The surface this nanobody covers on Csm2, a type III-A CRISPR-associated protein from Haliscomenobacteraceae, is mostly helical, with a short stretch of loop and a mix of nonpolar and charged side chains. Nothing here was measured: structures and outcomes alike are computational predictions.

Target sequence: MAYQRQKRGQNEHIQVPDFQKTWIQEGIKGDAITFAEKLGEKLAQERFTTSQIRNFYGELKRIQLKGIASHKSAFHLLRPKLAYAAKRAEKSGGRGANRFKDEIFKAHQAVNIDENGFEDRFQNFCDLCEAILAFHKASGGKD

Starting nanobody: QVQLQESGGGLVQPGGSLRLSCAASGTPYILLRLGWYRQAPGKERELVASISLLGDTKYAESVEGRFTISRDNVKNTLYLQMNSLKPEDTAMYYCRDEVDKSWGQGTQVTVSS

In silico complex, binder last:
Amino acid sequence: MAYQRQKRGQNEHIQVPDFQKTWIQEGIKGDAITFAEKLGEKLAQERFTTSQIRNFYGELKRIQLKGIASHKSAFHLLRPKLAYAAKRAEKSGGRGANRFKDEIFKAHQAVNIDENGFEDRFQNFCDLCEAILAFHKASGGKD
Amino acid sequence: QVQLQESGGGLVQPGGSLRLSCAASGTPYILLRLGWYRQAPGKERELVASISLLGDTKYAESVEGRFTISRDNVKNTLYLQMNSLKPEDTAMYYCRDEVDKSWGQGTQVTVSS
Repeated sequence: MAYQRQKRGQNEHIQVPDFQKTWIQEGIKGDAITFAEKLGEKLAQERFTTSQIRNFYGELKRIQLKGIASHKSAFHLLRPKLAYAAKRAEKSGGRGANRFKDEIFKAHQAVNIDENGFEDRFQNFCDLCEAILAFHKASGGKD
Repeated sequence: QVQLQESGGGLVQPGGSLRLSCAASGTPYILLRLGWYRQAPGKERELVASISLLGDTKYAESVEGRFTISRDNVKNTLYLQMNSLKPEDTAMYYCRDEVDKSWGQGTQVTVSS
């Protein structure tokens, strides 16, 4: 289907669907991919940088490689690290860092890392974060 | 709703090489995490290798150093380069979308003298 623009390519209206915790609790589905696409586009529009996402993703990847079961404290620490990064980015006037933080906090909470089944939920969280990063880069997000 | 089609299997001598391909279609969104599995006669299907959207890989111990998983995100194609093949690698090989939990039809790899 042809994609149509209402304006001369300026400032597309990007609606980010609501986060659904079932994506983390039960598994990533097509609506989660649409969410990641729209969030990635919105973050790029709001000038959120790929260096901040890359730092977050790098820490997440380290937890994956070392094993989530023995690194739950590092998972918990993702929240204050992200909150600090968002606060620092706020000085430059961009809204994207806080938007990323708010969405990631919802997904992070849904992992329920101290409950049975956390390994599958953590994997779903990683998959969602990776999709967001990929779409952000595809939308021209700065390095 | 991902549709997966493997190719590149065949008969090869021990020590030989094969490259498997898996073409993905039927979805309007990015393929996130993909994997190769294999099933030898009388055994359970097992993970051989997986790769994330951004290229992070994982390998079964039995194939590490000999097999290389890769992907082409423009063509939506997954690859498995298999070097130094052993008779123990004989199996039906399947690609899988780890998120959608979809399987391909499989391609046979036979390593025999």

Residues are numbered sequentially along each chain, not by an antibody scheme. Every mutation is in the binder, and each mutant is compared with its parent, the best design so far.

## Mutant 1: R33→N

Is predicted binding better after R33→N, or not? It is far worse. In the binder's CDR1 loop, R33 lies against target Q123 and forms a salt bridge with target D127. Asparagine is shorter and uncharged, so it probably cannot replace that pairing, and the mutant has no reliable placement on the target.

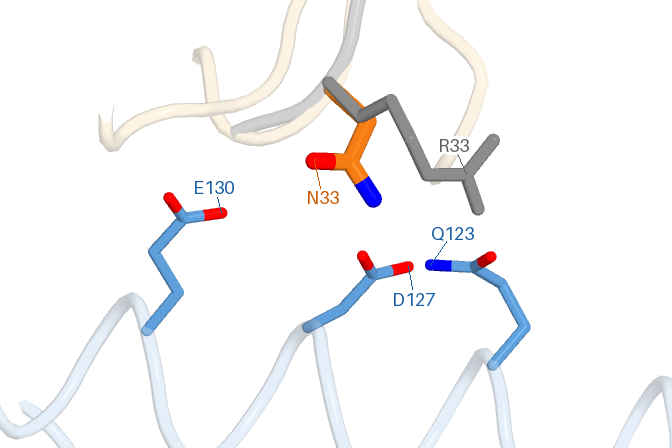
R33→N overlaid on the parent's pose, with the old side chain gray, the new one orange, and target Q123, D127 and E130 blue. The close-ups each come from a single predicted structure, whose polar contacts are dashed; the discussion ignores those that don't recur across predictions.

## Mutant 2: L32→I/D56→Y

Does L32→I/D56→Y improve binding? Yes, it is a predicted improvement, and this becomes the parent. Binder I32 keeps leucine's contacts with target I33 and A131 and adds D127. In CDR2, Y56 still rests on target K61 but gives up aspartate's salt bridge to it and hydrogen bond to target Y57. It also removes a negative charge near target E130. That relief may outweigh the losses, though either mutation could supply the gain.

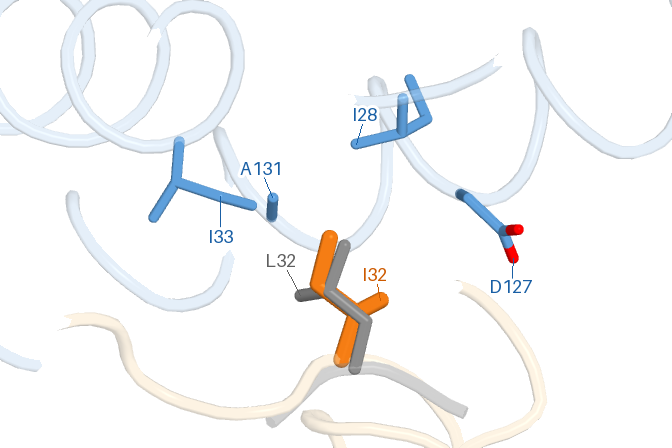
L32→I beside target I28, I33, D127 and A131.

## Mutant 3: I30→L

Does I30→L favour or disfavour binding? The prediction is that it disfavours binding. Both side chains lean on target F135, so the contacts do not explain the difference.

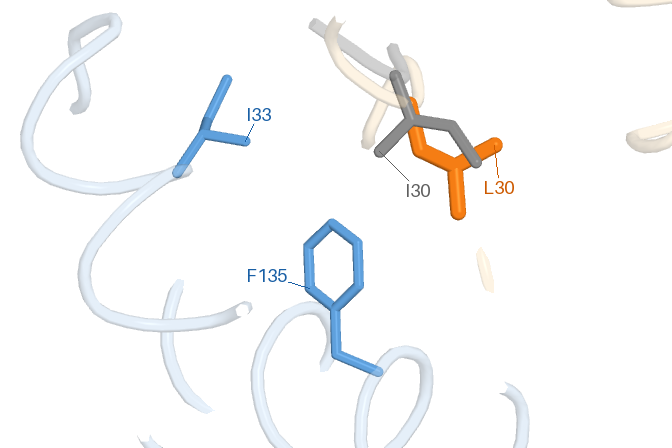
I30→L with target I33 and F135.

## Mutant 4: V99→I

Is V99→I bad news for binding? Yes, predicted binding suffers. The larger CDR3 side chain still meets target I28 and now reaches D127, but binder I32 loses touch with target I33. The extra bulk may disturb neighbouring packing, so an added contact need not be a net gain.

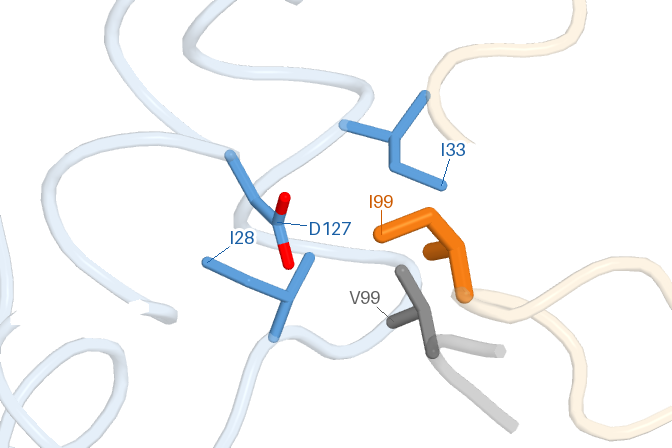
V99→I near target I28, I33 and D127.

## Mutant 5: Y29→K/S52→G

Would you expect Y29→K/S52→G to loosen the binder's hold? Yes, the modelled hold loosens greatly, and no convincing complex emerges. In the parent, Y29 of CDR1 covers target G30 and I33, while S52 of CDR2 hydrogen-bonds to target E130. Lysine brings charge to a nonpolar contact and glycine has no hydroxyl, so either could be responsible.

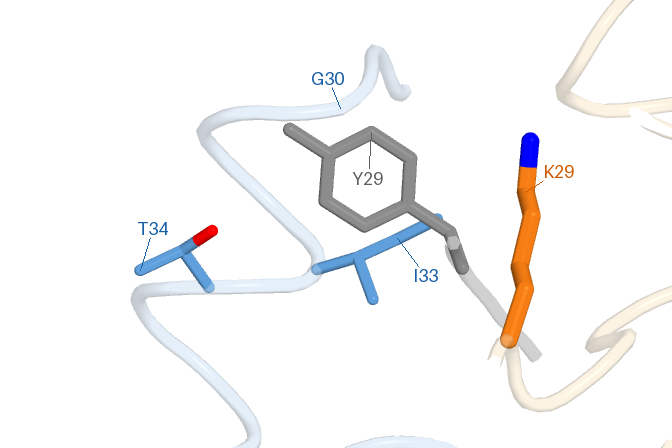
Y29→K alongside target G30, I33 and T34.

## Mutant 6: R33→Q

Does R33→Q strengthen the binder's grip? No, predicted binding gets much weaker, and the binder's position is uncertain. Glutamine is longer than asparagine but still cannot form a salt bridge with target D127, which suggests that polarity alone is not enough here.

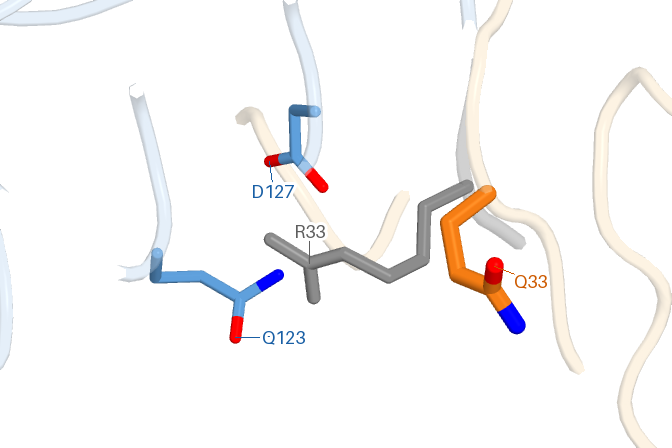
R33→Q facing target Q123 and D127.

## Mutant 7: I32→L/Y56→F

Is computed binding better after I32→L/Y56→F, or not? Better, yes, and both mutations carry forward. The restored L32 only grazes target I28, I33 and A131, while the ring at binder position 56 moves from target K61 to Q64 and L65. Without a hydroxyl, it may settle more comfortably against leucine.

This step does not separate the mutations. However, the new parent differs from the starting design only by D56→F, so the predicted gain over the start belongs to that phenylalanine.

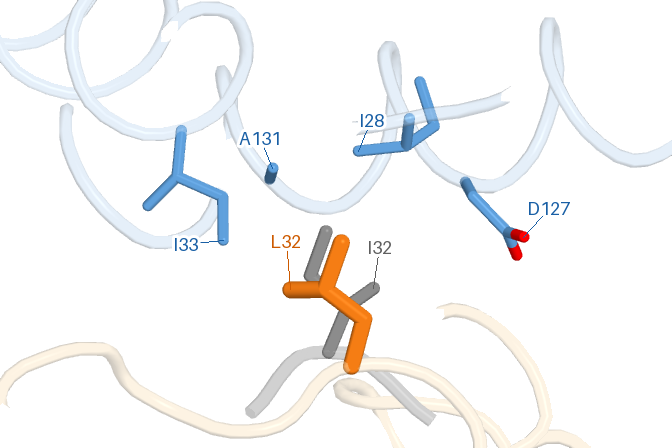
I32→L among target I28, I33, D127 and A131.

## Mutant 8: L54→F

Does L54→F represent an improvement? Yes, predicted binding improves, making this the parent. In CDR2, L54 touches target E130 and A134. F54 spreads across target Y57, E130 and L133 and keeps the backbone hydrogen bond to E130. A broad ring plausibly suits these aromatic and aliphatic neighbours.

The binder also shifts. Its K58 gains a salt bridge with target D120, its L32 settles onto target I33, and its R33 presses against target D127. Meanwhile, binder Y29 leaves target G30 and I33, and binder L53 leaves target A134. The benefit may come partly from this rearrangement.

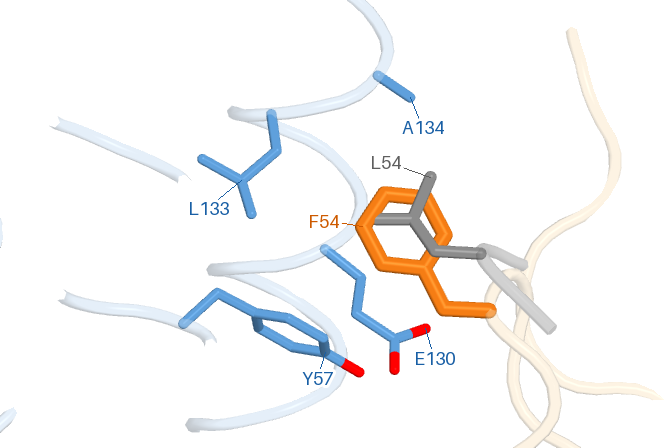
L54→F with target Y57, E130, L133 and A134.

## Mutant 9: F56→D

Is binding favoured or disfavoured by F56→D? It is strongly disfavoured in the prediction, with no dependable bound arrangement. Returning to aspartate removes the ring that lies on target Q64 and L65, and may revive the repulsion with target E130.

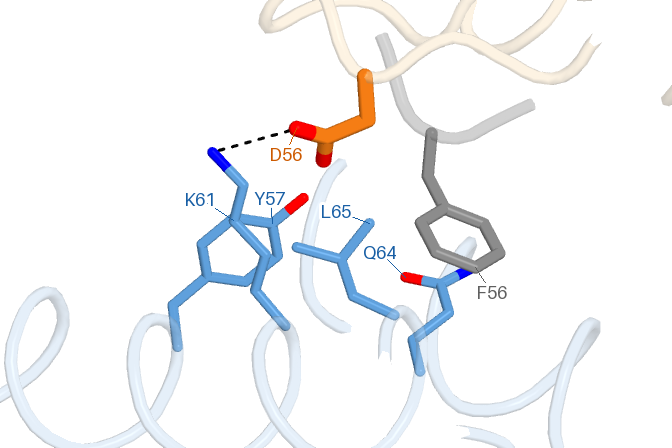
F56→D near target Y57, K61, Q64 and L65.

## Mutant 10: Y29→L/S50→R

Does Y29→L/S50→R spell trouble for binding? Yes, predicted binding suffers badly, and the mutant cannot be placed with confidence. The parent's Y29 now rests on target F135, while S50 of CDR2 just brushes target Q123. Leucine may be a poor substitute for the ring, or arginine may crowd the interface; the pair leaves this open.

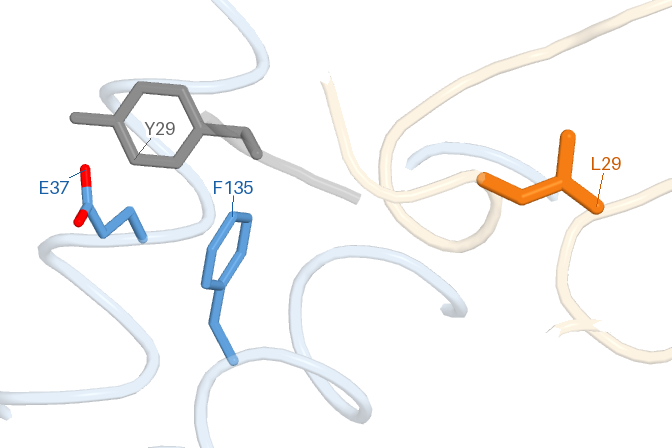
Y29→L overlaid on the parent's pose, beside target E37 and F135.

## Mutant 11: F56→W/E98→Y

Would you expect F56→W/E98→Y to loosen the hold? No, the modelled hold is about the same, and the parent stays. Binder W56 trades target Q64 and L65 for K61. In CDR3, Y98 skims target I28, as glutamate does, and also Q123. Binder Y29 regains target G30 and I33. A larger aromatic at binder position 56 seems tolerable, at least in this pairing.

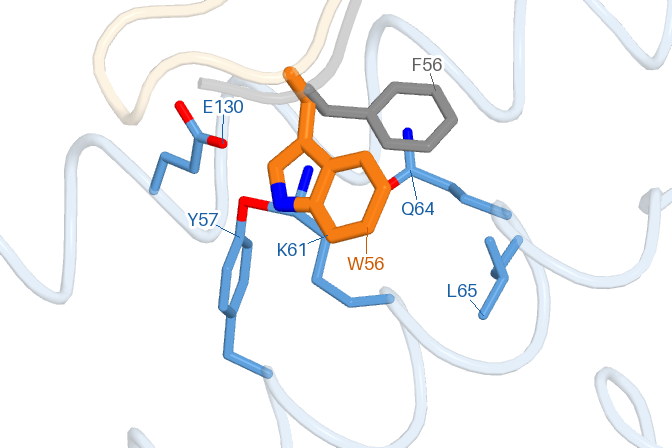
F56→W among target Y57, K61, Q64, L65 and E130.

## Mutant 12: R33→L

Does R33→L strengthen how the binder holds on? No, computed binding gets far weaker, with no settled pose. Leucine might imitate some of arginine's packing against target Q123 and D127, but it offers the aspartate neither charge nor hydrogen bonds. Nonpolar bulk appears insufficient.

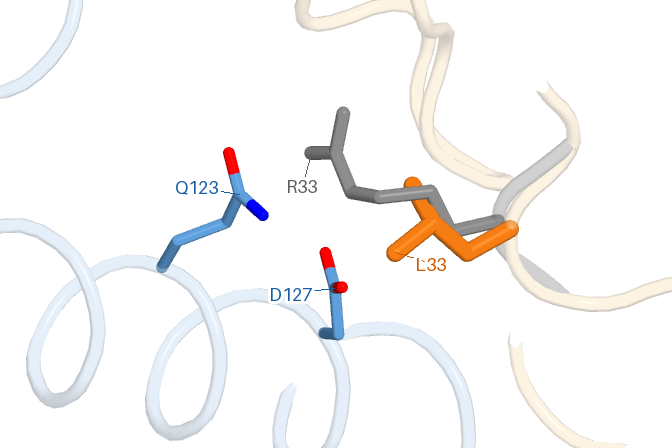
R33→L overlaid on the parent's pose, with target Q123 and D127.

## Mutant 13: L32→K/F56→V

Is predicted binding better after L32→K/F56→V? No, it is much worse, and the complex is poorly defined. Lysine puts a charge where binder L32 meets the nonpolar target residues I33 and A131. Valine probably lacks the ring's reach toward target Q64 and L65. Either change could account for the loss.

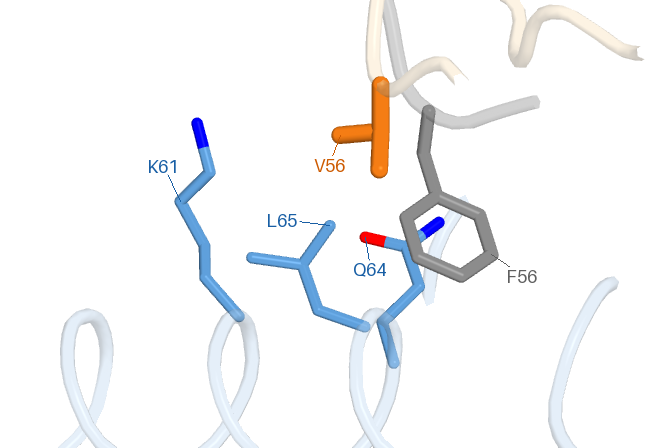
F56→V beside target K61, Q64 and L65.

## Mutant 14: F54→Y/F56→T

Is F54→Y/F56→T an improvement? No, it is a large predicted regression. Binder Y54 keeps target Y57, E130 and L133 and adds A134, but loses the backbone hydrogen bond to E130. Binder T56 leaves target Q64 and L65 and only skirts Y57, K61 and E130.

As the pose shifts, binder Y29 regains target I33 and binder L53 regains target A134. However, binder K58 loses its salt bridge to target D120, R33 its packing against target D127, and V99 its contact with target K29. These losses probably outweigh the gains, though neither mutation can be singled out.

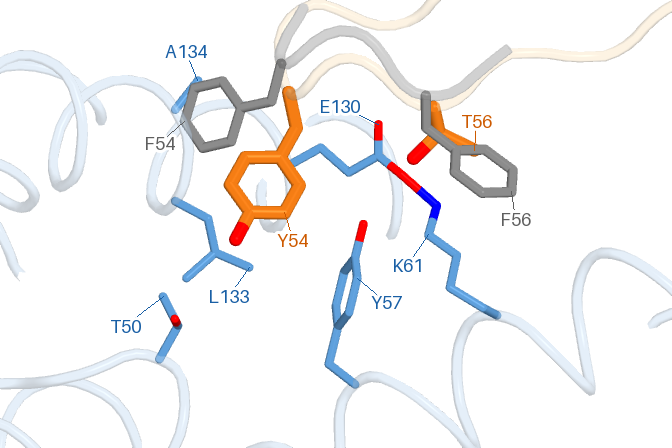
F54→Y/F56→T with the parent overlaid on the new pose, near target Y57, K61, E130, L133 and A134.

## Mutant 15: R33→E/S52→N

Does R33→E/S52→N favour or disfavour binding? It heavily disfavours predicted binding, leaving no trustworthy placement. Glutamate would face target D127 with a like charge, probably turning attraction into repulsion. Asparagine may also upset the hydrogen bond that binder S52 makes to target E130.

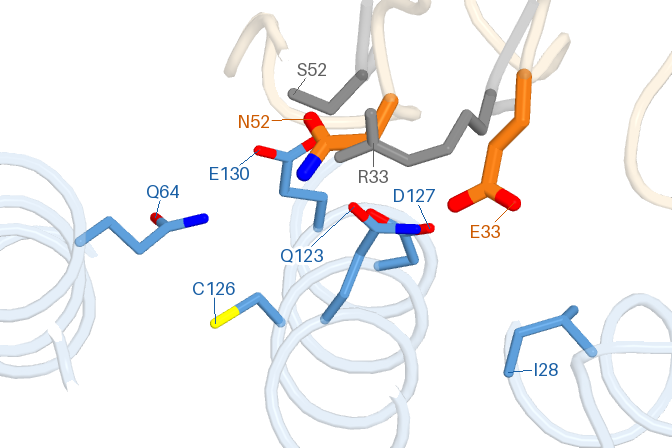
R33→E/S52→N overlaid on the parent's pose, with target residues including Q123, C126, D127 and E130.

## Mutant 16: S52→H/E98→Y

Is S52→H/E98→Y bad news? Yes, computed binding falls sharply, and the binder's position becomes unclear. Binder E98 only grazes target I28, and E98→Y appears in the roughly neutral mutant 11. Suspicion therefore falls on histidine, which may be too bulky to reproduce serine's hydrogen bond to target E130, although it is not tested alone.

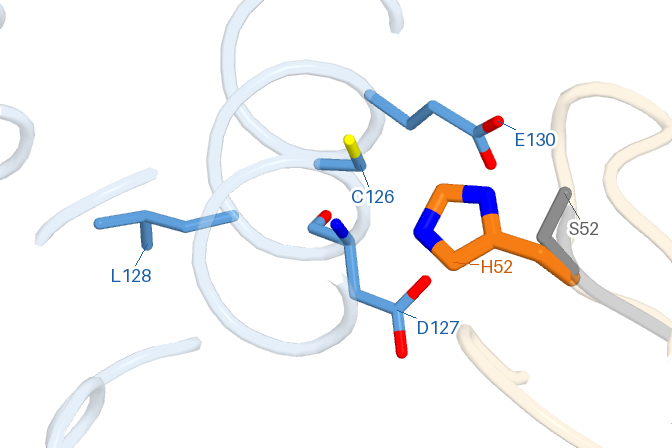
S52→H overlaid on the parent's pose, near target C126, D127, L128 and E130.

## Mutant 17: Y29→F

Would you expect Y29→F to loosen the hold? Yes, the predicted hold loosens drastically, with no reliable pose. Only a hydroxyl is removed, and binder Y29 rests against target F135 with no identified hydrogen bond to the target. The contacts leave this result unexplained.

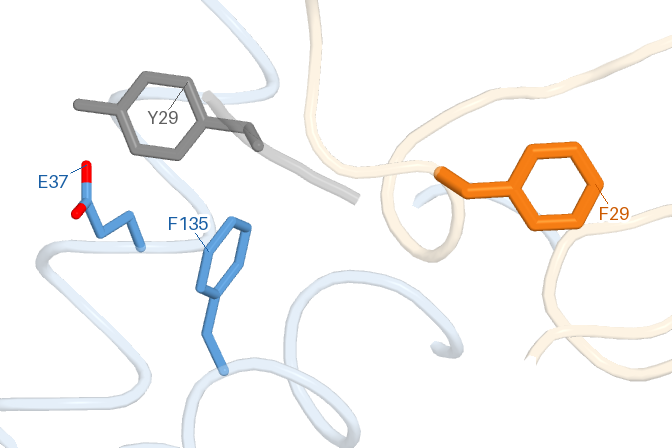
Y29→F overlaid on the parent's pose, with target E37 and F135.

## Mutant 18: Y29→E/V99→I

Does Y29→E/V99→I strengthen the grip? No, predicted binding gets weaker. Binder E29 gives up tyrosine's contact with target F135 and merely brushes target I33. Binder I99 meets target I28, K29 and I33 just as valine does, but the salt bridge from binder K58 to target D120 disappears. Both mutations may contribute, since V99→I alone is unfavourable in an earlier parent.

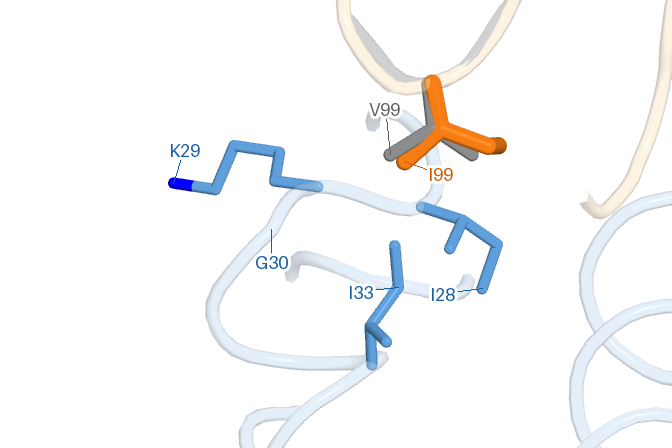
V99→I beside target I28, K29, G30 and I33.

## What this target asks of a binder

The best design is mutant 8, which carries L54→F/D56→F relative to the start and is predicted to bind far better.

Final sequence: QVQLQESGGGLVQPGGSLRLSCAASGTPYILLRLGWYRQAPGKERELVASISLFGFTKYAESVEGRFTISRDNVKNTLYLQMNSLKPEDTAMYYCRDEVDKSWGQGTQVTVSS

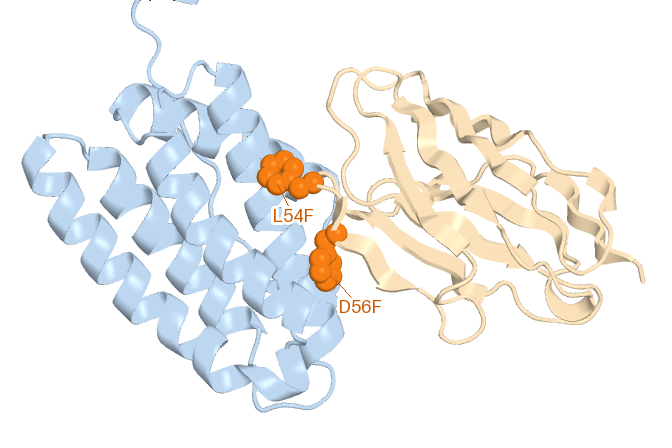
The whole final complex, with the target pale blue, the binder pale orange, and the side chains changed by L54→F/D56→F as orange spheres.

The predictions favour a binder that pairs with the target's acidic residues. Binder R33 forms a salt bridge with target D127, and every replacement tried fares far worse. Binder K58 pairs with target D120, while the small hydroxyl side chain of S52 and the backbones of L53 and F54 hydrogen-bond to target E130.

Around these polar contacts, the predictions favour well-fitted nonpolar side chains. Binder F54 covers target Y57 and L133, and binder F56 covers target Q64 and L65. Binder L32 meets target I33 and A131, binder V99 fits against target I28, K29 and I33, and binder Y29 rests on target F135.

They disfavour neutralising or reversing the charge at binder position 33 and returning aspartate to position 56. Replacing S52, shrinking F56 to valine or threonine, and charging L32 also look risky, though that evidence comes from paired mutations. Even conservative swaps deserve caution: Y29→F, I30→L and V99→I each weaken predicted binding.